# Reshaping a minibinder against a ParA family protein

How does a small protein grip a surface that mixes charged arginines, nonpolar side chains and exposed backbone? Polar groups give up water on binding and need new partners, while nonpolar groups need a close fit. This site on a ParA family protein from Hyphomicrobiales poses both problems to an 89-residue minibinder.

Target sequence: MRTIALVTQKGGSGKSTLSASLAVEMQARGETVFLVDMDPQRSLATWARGRTDRRLAGAAVGPGQLTEVLGSLADRGVTLAIIDTPASLSAASEAAMLAADLIVIPVRPTIFDIWSSEATWQRVRALGRDCAFVLNQCSSLQGSRRVREGAAALAAMGGLLQPLITARVEFQDAMQRGLGPTELDPHGPAAEEIRQLCESIRRRMARDRFQGRSAPMAA

Starting binder: GRKFGVEIPLPIDNKDPKQNQIYIKGMTPKEIRDALKKMAKVVKDSKANRKMFIIFLSVFLILFKAEAEDVDEDKAVIKVAEDLIKELE

A model of the two together, with the target as the first chain:
């Protein structure tokens, strides 16, 4: 079983939207996915309650039970656990970072969010872990100087996953219906961005495992 | 009866959204046992739904035991969940 933790220092970065979108697409690729909701606002659990057609298992889990839950999931044939963490760095987010094979940090393309990413990156490194960033809620003007400079800074820290994720109404429409963008409109641009992001995550996890940089499991 | 704050969504492949999830927050131990037994009947004829429900029950046991007290009502919930895992495997 592999484990991905979505982590952010700020609310509004689209962390739960990406957690749900990735879970749907990874399941479509043949993974047995389990969503671990550690966010007190329960956005991911609320989204899951709206689903009507495709099974996607999940539970609200506290930091004290995370290791045992992940072990049980692995024993029962879950192949991918996706952990949605609180909007602020906390004991819950640290437990998730220590348990995950990959830490994914969504960042809005704003100067303050990019600047705050350094503090988040330093926190991840202080735990002896590595992470990857994804720029989310980008405008159609992805080539702007501020976006390019921010992307370069993120790439220099933990690495920047491709593609940039565009701010699209399809993400909001999908979330309101308990869907992922690949279910809402399989041939749409939001679906294509999520498929490409899943490929980038899969390649990053394969690279890290091959080089022995995967997050260690608890002893 | 005491009420538990465990939140466990379990989507089941059916057309009724209210049957797609078990939400046990605020349920008494008796209500939990009844909900688990009812869901076991819903899933028993589908291998995929049984697999997902077994995963749910395994996680439920971990979360429930973290809040459970040493009383007969809580032990009965644990017993029902354990028996259902064995029955559905």
């Amino acid at each position: 079983m592999r484990t991905i933790a979505l982590v952010t220092q700020k609310g509004g970065s689209g962390k739960s939207t990406l957690s749900a979108s990735l879970a749907v697409e990874m399941q479509a690729r043949g993974e047995t996915v389990f969503l671990v909701d550690m966010d007190p606002q329960r956005s991911l659990a609320t989204w899951a309650r709206g689903r009507t057609d495709r099974r996607l298992a999940g539970a609200a889990v506290g930091p004290g039970q995370l290791t045992e839950v992940l072990g049980s999931l692995a024993d029962r044939g879950v192949t991918l656990a996706i952990i949605d963490t609180p909007a602020s760095l906390s004991a819950a987010s640290e437990a998730a970072m220590l348990a995950a094979d990959l830490i994914v940090i969504p960042v809005r393309p704003t100067i303050f969010d990019i600047w705050s990413s350094e503090a988040t990156w330093q926190r991840v490194r202080a735990l002896g872990r590595d992470c990857a960033f994804v720029l989310n809620q980008c405008s159609s003007l992805q080539g702007s100087r501020r976006v390019r400079e921010g992307a370069a800074a993120l790439a220099a820290m933990g690495g920047l996953l491709q593609p940039l994720i565009t701010a699209r109404v399809e993400f909001q429409d999908a979330m309101q219906r308990g869907l992922g963008p690949t279910e809402l409109d399989p041939h749409g641009p939001a679906a294509e961005e999520i498929r490409q992001l899943c490929e980038s995550i899969r390649r990053r996890m394969a690279r890290d495992r091959f080089q022995g940089r995967s997050a260690p499991m608890a002893a | 009866g005491r009420k538990f704050g465990v939140e466990i969504p379990l989507p089941i492949d059916n057309k009724d959204p209210k049957q797609n999830q078990i939400y046990i927050k605020g349920m008494t131990p008796k209500e939990i046992r009844d909900a688990l037994k009812k869901m076991a009947k819903v899933v028993k004829d589908s291998k995929a739904n049984r697999k997902m429900f077994i995963i749910f029950l395994s996680v439920f046991l971990i979360l429930f035991k973290a809040e459970a007290e040493d009383v007969d009502e809580d032990k009965a919930v644990i017993k029902v969940a354990e028996d259902l895992i064995k029955e559905l495997e």

All structures and outcomes here are computed predictions, untested by experiment. Each round makes one or two swaps in the reference, the best design so far. Swaps always belong to the binder, and target residues are identified as such.

## Round 1: P11T/N49D

For P11T/N49D, the predicted outcome is a large gain of affinity. In the binder's first strand, P11 rests against target R55, L56 and A57. T11 instead lies along target residues 52 to 54, hydrogen-bonds to the backbone of target R51 and pairs backbones with target L56. Binder P9 also gains a backbone bond to target G58.

Threonine supplies the backbone NH that proline lacks, which plausibly improves strand pairing. Position 49, in the second helix, only grazes target R55 before and after, though neither swap is tested alone. Both enter the reference.

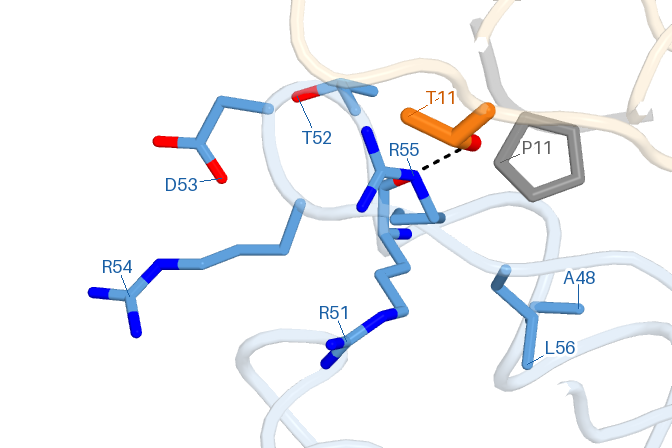
P11T beside target A48 and R51 to L56, with the old side chain gray, the new one orange and target residues blue. The close-ups each come from a single predicted structure, whose polar contacts are dashed; the text goes by what most predictions agree on, which may be fewer bonds.

## Round 2: I8K

The I8K swap is predicted to reduce affinity for the target. In the first strand, I8 leans on target A59, whereas lysine finds no lasting partner. The binder shifts and loses its backbone bonds to target G58 and A60. The branched isoleucine may help hold the strand in register, and it stays.

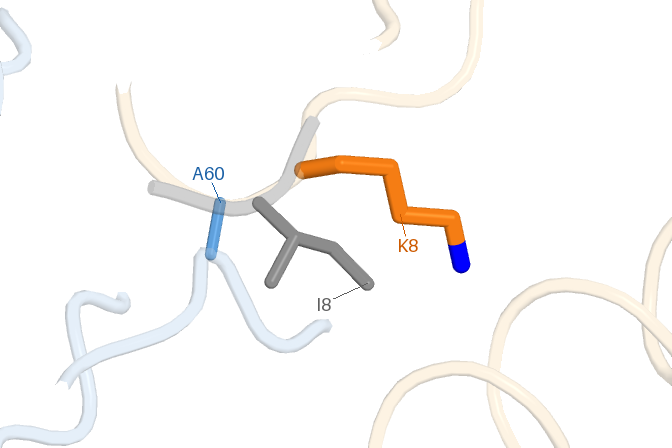
I8K near target A60, with the old binder overlaid on the new pose.

## Round 3: L10R/I55T

The computed binding outlook for L10R/I55T is negative. Arginine gives up the first-strand contact between L10 and target A57. In the second helix, T55 still meets target F34 but trades target V78 for R76. The backbone bond to target G58 also goes. Polar replacements may suit these nonpolar contacts poorly, and neither is kept.

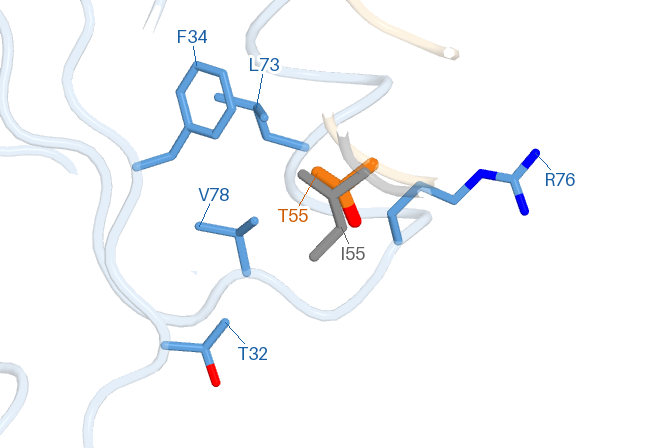
I55T among target T32, F34, L73, R76 and V78.

## Round 4: N20S/Q21Y

For N20S/Q21Y, the prediction is a loss of binding. Loop residue N20 and second-strand Q21 use their amides to hydrogen-bond with the target backbone, at T52 and at A48, R49 and R51 respectively. The shorter serine loses contact, and tyrosine merely rests against target R49. Binder T11 also loses both its hydrogen bonds. The reference stands.

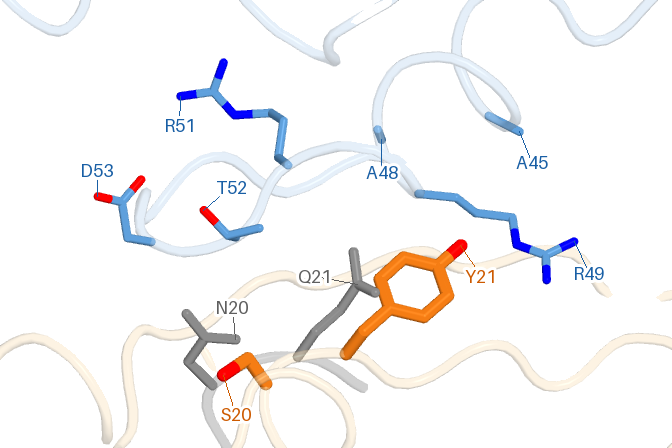
N20S/Q21Y near target A48, R49, R51 and T52.

## Round 5: T11I/S58Q

The modelled effect of T11I/S58Q on binding is strongly unfavorable. I11 touches target T52 and R54 but has no hydroxyl, and the bonds to target R51, L56 and G58 disappear. In the second helix, Q58 lies against target R76 without serine's hydrogen bond. Either swap could be responsible, and both are dropped.

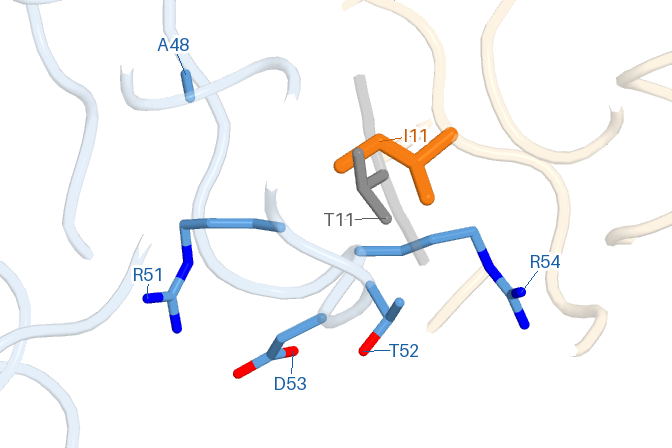
T11I near target A48 and R51 to R54, with the old binder overlaid on the new pose.

## Round 6: I12R

The I12R mutant is expected to bind less tightly than the reference. Loop residue I12 only brushes target R55, and arginine makes no stable contact, yet the adjoining strand loses its bonds to target R51, L56 and G58. Positive charge beside an arginine-rich target loop may unsettle the pairing. I12 stays.

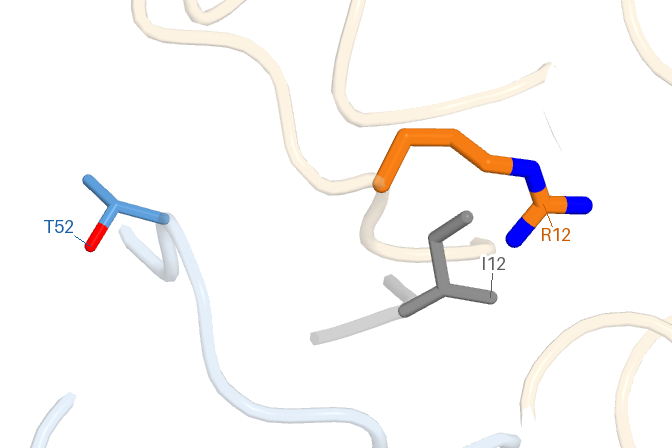
I12R near target T52.

## Round 7: D13F/I55V

For D13F/I55V, the predicted outcome is a large loss of affinity. Loop residue D13 hardly reaches target R55, while phenylalanine spreads across target D53, R54 and R55. The smaller V55 retains target F34 and V78. Binder T11 loses its hold on target R51 and T52, perhaps through crowding, but the contacts do not fully explain so large a drop. Neither swap is kept.

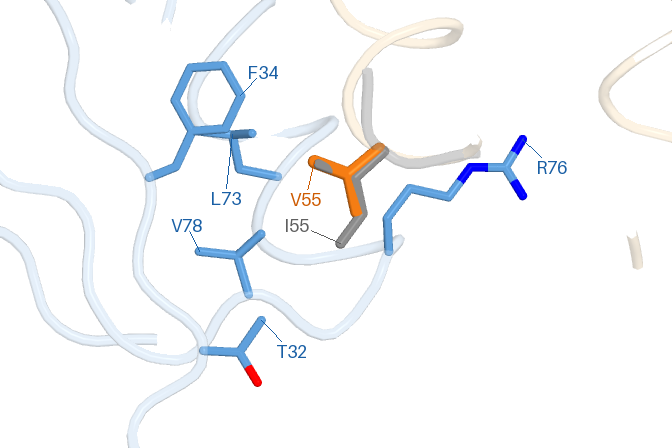
I55V among target F34, L73, R76 and V78.

## Round 8: D49E

The D49E swap is predicted to lower affinity. One extra methylene lets this helix residue, previously skimming target R55, form a salt bridge with target R54. Meanwhile the binder's backbone bonds to target L56 and G58 vanish, suggesting that the new ion pair comes at the expense of strand pairing. D49 remains.

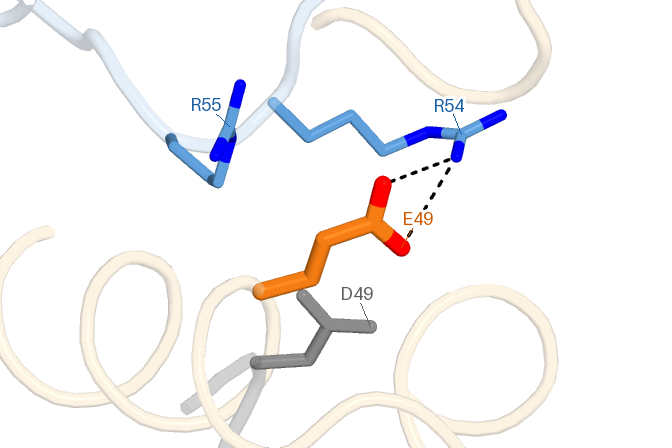
D49E beside target R54 and R55.

## Round 9: E7F/L10F

The computed binding outlook for E7F/L10F is strongly negative. In the first strand, E7 forms a salt bridge with target R42 and a backbone bond with target A60. F7 exchanges both for packing around target A45, A48 and G58 to A60. F10 loses target A57, and the bonds to target G58 and R51 break. Aromatic surface seems a poor substitute for these interactions, and the reference holds.

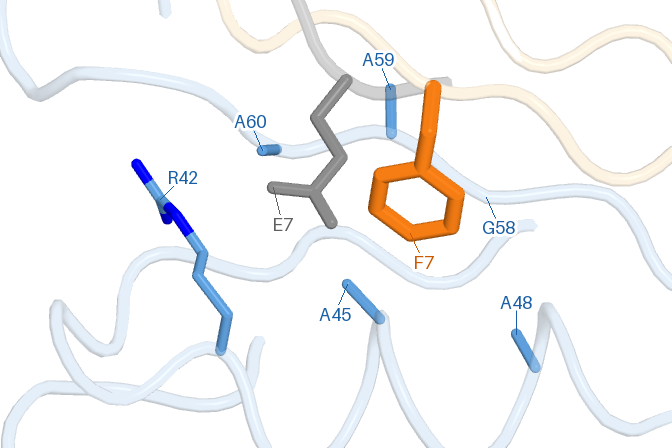
E7F near target R42, A45, A48 and G58 to A60.

## Round 10: D13E/M52D

For D13E/M52D, the prediction is essentially no change in binding. The longer E13 settles against target R55. In the second helix, D52 replaces methionine's packing against target R55 and A57 with a salt bridge to that arginine. The gains and losses may cancel, and the reference is unchanged.

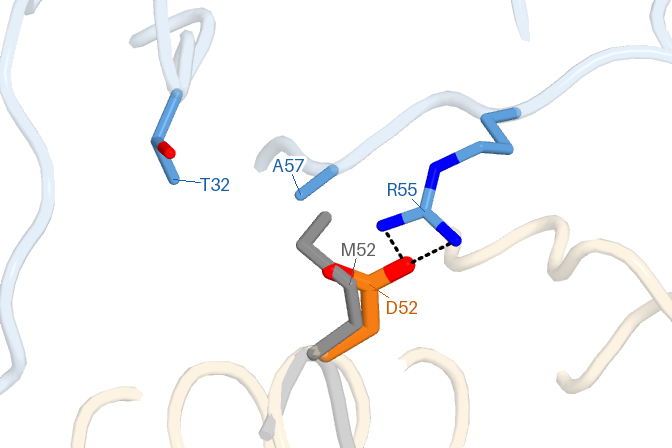
M52D near target T32, R55 and A57.

## Round 11: Y23E/D49P

The modelled effect of Y23E/D49P on binding is unfavorable. Second-strand Y23 lies against target R49, and glutamate turns that contact into a salt bridge. P49 meets target R55, but proline can strain a helix. Bonds to target A60, G58 and R51 are lost, which probably outweighs the added charge pair. Both swaps are discarded.

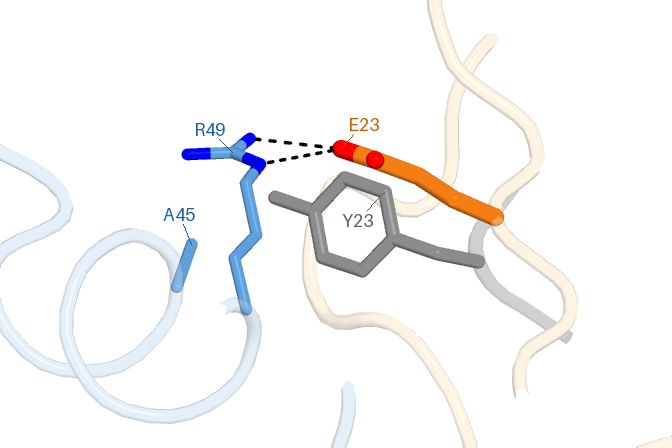
Y23E beside target A45 and R49.

## Round 12: I12W/S58Q

The I12W/S58Q mutant is expected to bind far less tightly than the reference. W12 reaches from its loop to target R54, while Q58 again touches target R76 without a hydrogen bond. The first strand loses its bonds to target G58 and R51. S58Q now features in two large predicted losses, though never alone. Neither swap carries forward.

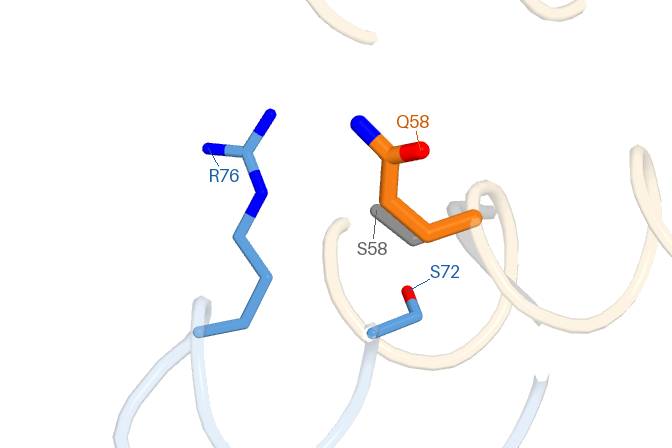
S58Q beside target S72 and R76.

## Round 13: P9W

For P9W, the predicted outcome is a gain of affinity. In the first strand, P9 touches target A48 and G58. Tryptophan keeps these contacts and the backbone bond to target G58, and adds target A45, A57 and A59, whose small side chains leave room for a ring. Binder I62 loses touch with target Q65. Either broader packing or removal of proline could explain the gain. W9 joins the reference.

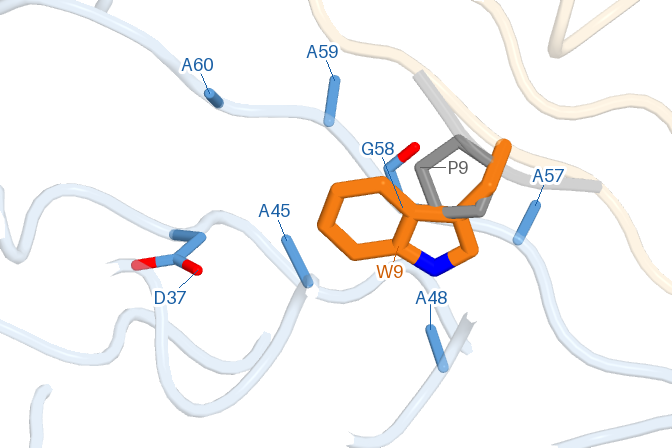
P9W among target D37, A45, A48 and A57 to A60.

## Round 14: T11Q

The T11Q swap is predicted to be about neutral for affinity. Glutamine hydrogen-bonds to the target backbone at A48 instead of R51, while binder Q21 loses its bonds to both. Backbone pairing with target L56 survives, suggesting that it matters more than the exact side-chain partner. T11 stays.

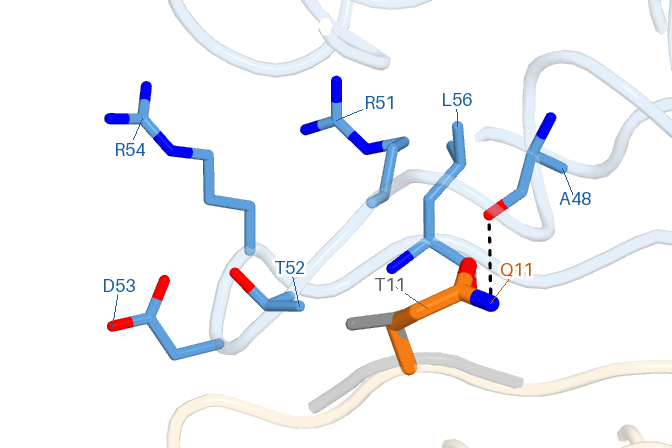
T11Q near target A48, R51 to R54 and L56.

## Round 15: P29A/L84V

The computed binding outlook for P29A/L84V is neutral. These positions, in the first and third helices, make no sustained target contact before or after. Binder T11 loses its bond to target R51 at little apparent cost. The reference stands.

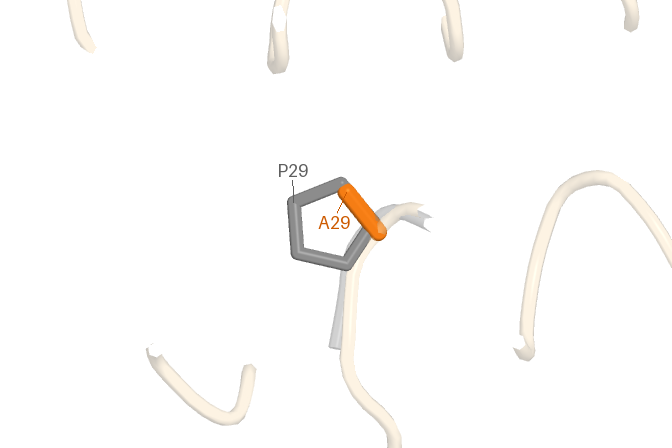
P29A, with no target residue near enough to draw.

## Round 16: P17K/A48L

For P17K/A48L, the prediction is little change in binding. In the loop, lysine gives up proline's faint contact with target T52, while the larger L48 rests against target R55. That arginine gains a salt bridge and a hydrogen bond from binder D13 but loses binder D49 and M52, apparently an even exchange. Neither swap is adopted.

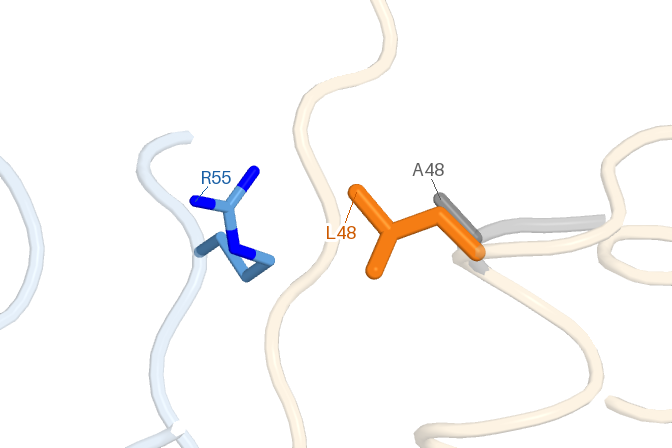
A48L beside target R55.

## Round 17: W9T

The modelled effect of W9T on binding is negligible. Threonine's packing shrinks to target A48 alone, but the backbone bond to target G58 holds. This argues against ring size as the main source of the earlier gain, since both residues may simply suit a strand better than proline does. W9 remains.

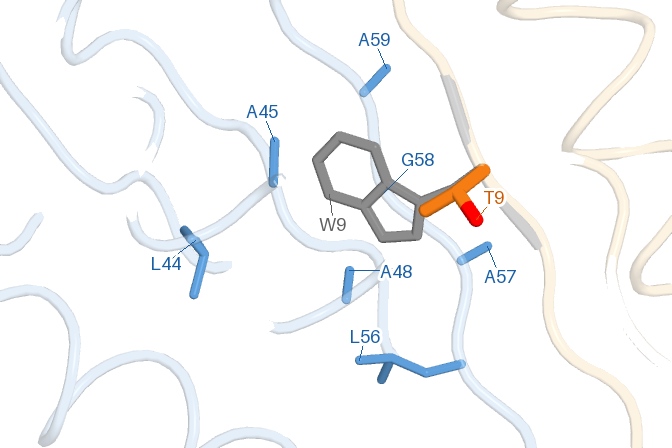
W9T among target L44, A45, A48 and L56 to A59.

## Round 18: E7V/I8Y

The E7V/I8Y mutant is expected to bind less tightly than the reference. V7 keeps the backbone bond to target A60 but cannot form the salt bridge with target R42. Y8 only skims target G58 and A59, losing isoleucine's packing. New contacts from binder W9 to target D37 and L44 apparently fail to compensate, and both swaps are dropped.

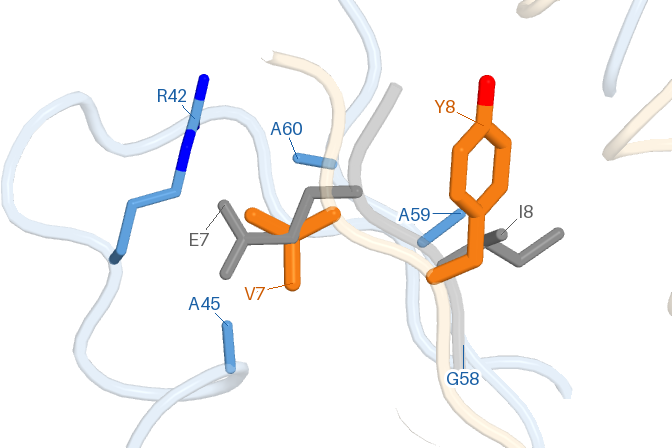
E7V/I8Y near target R42, A45 and G58 to A60.

## The resulting design: P9W/P11T/N49D

The best design overall comes from round 13 and is predicted to bind far better than the start, with a confidently modelled interface.

Final binder: GRKFGVEIWLTIDNKDPKQNQIYIKGMTPKEIRDALKKMAKVVKDSKADRKMFIIFLSVFLILFKAEAEDVDEDKAVIKVAEDLIKELE

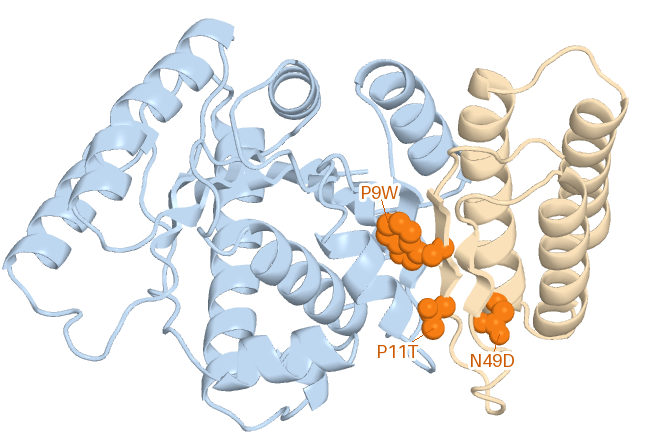
The final complex, with the target pale blue, the binder pale orange and the P9W/P11T/N49D side chains as orange spheres.

## What this target wants

Above all, the predictions favor a binder strand whose positions 7, 9 and 11 pair backbones with target A60, G58 and L56. They favor glutamate at 7 for target R42, aliphatic residues at 8 and 10, tryptophan or threonine at 9, and a polar residue such as threonine or glutamine at 11. Nearby, binder amides at 20 and 21 meet the target backbone, and binder Y23 covers target R49.

On the second helix, the favored design sets nonpolar I55, V59 and I62 against the patch formed by target F34, V69, L73 and V78. Binder S58 and E89 offer target R76 a hydrogen bond and a salt bridge, although none of these positions is tested alone.

The predictions argue against proline at 9 or 11, positive charge at 8 or 12 and, less certainly, aromatics at 12 or 13 and glutamine at 58. They give no support to adding a salt bridge or a larger contact at the cost of backbone pairing.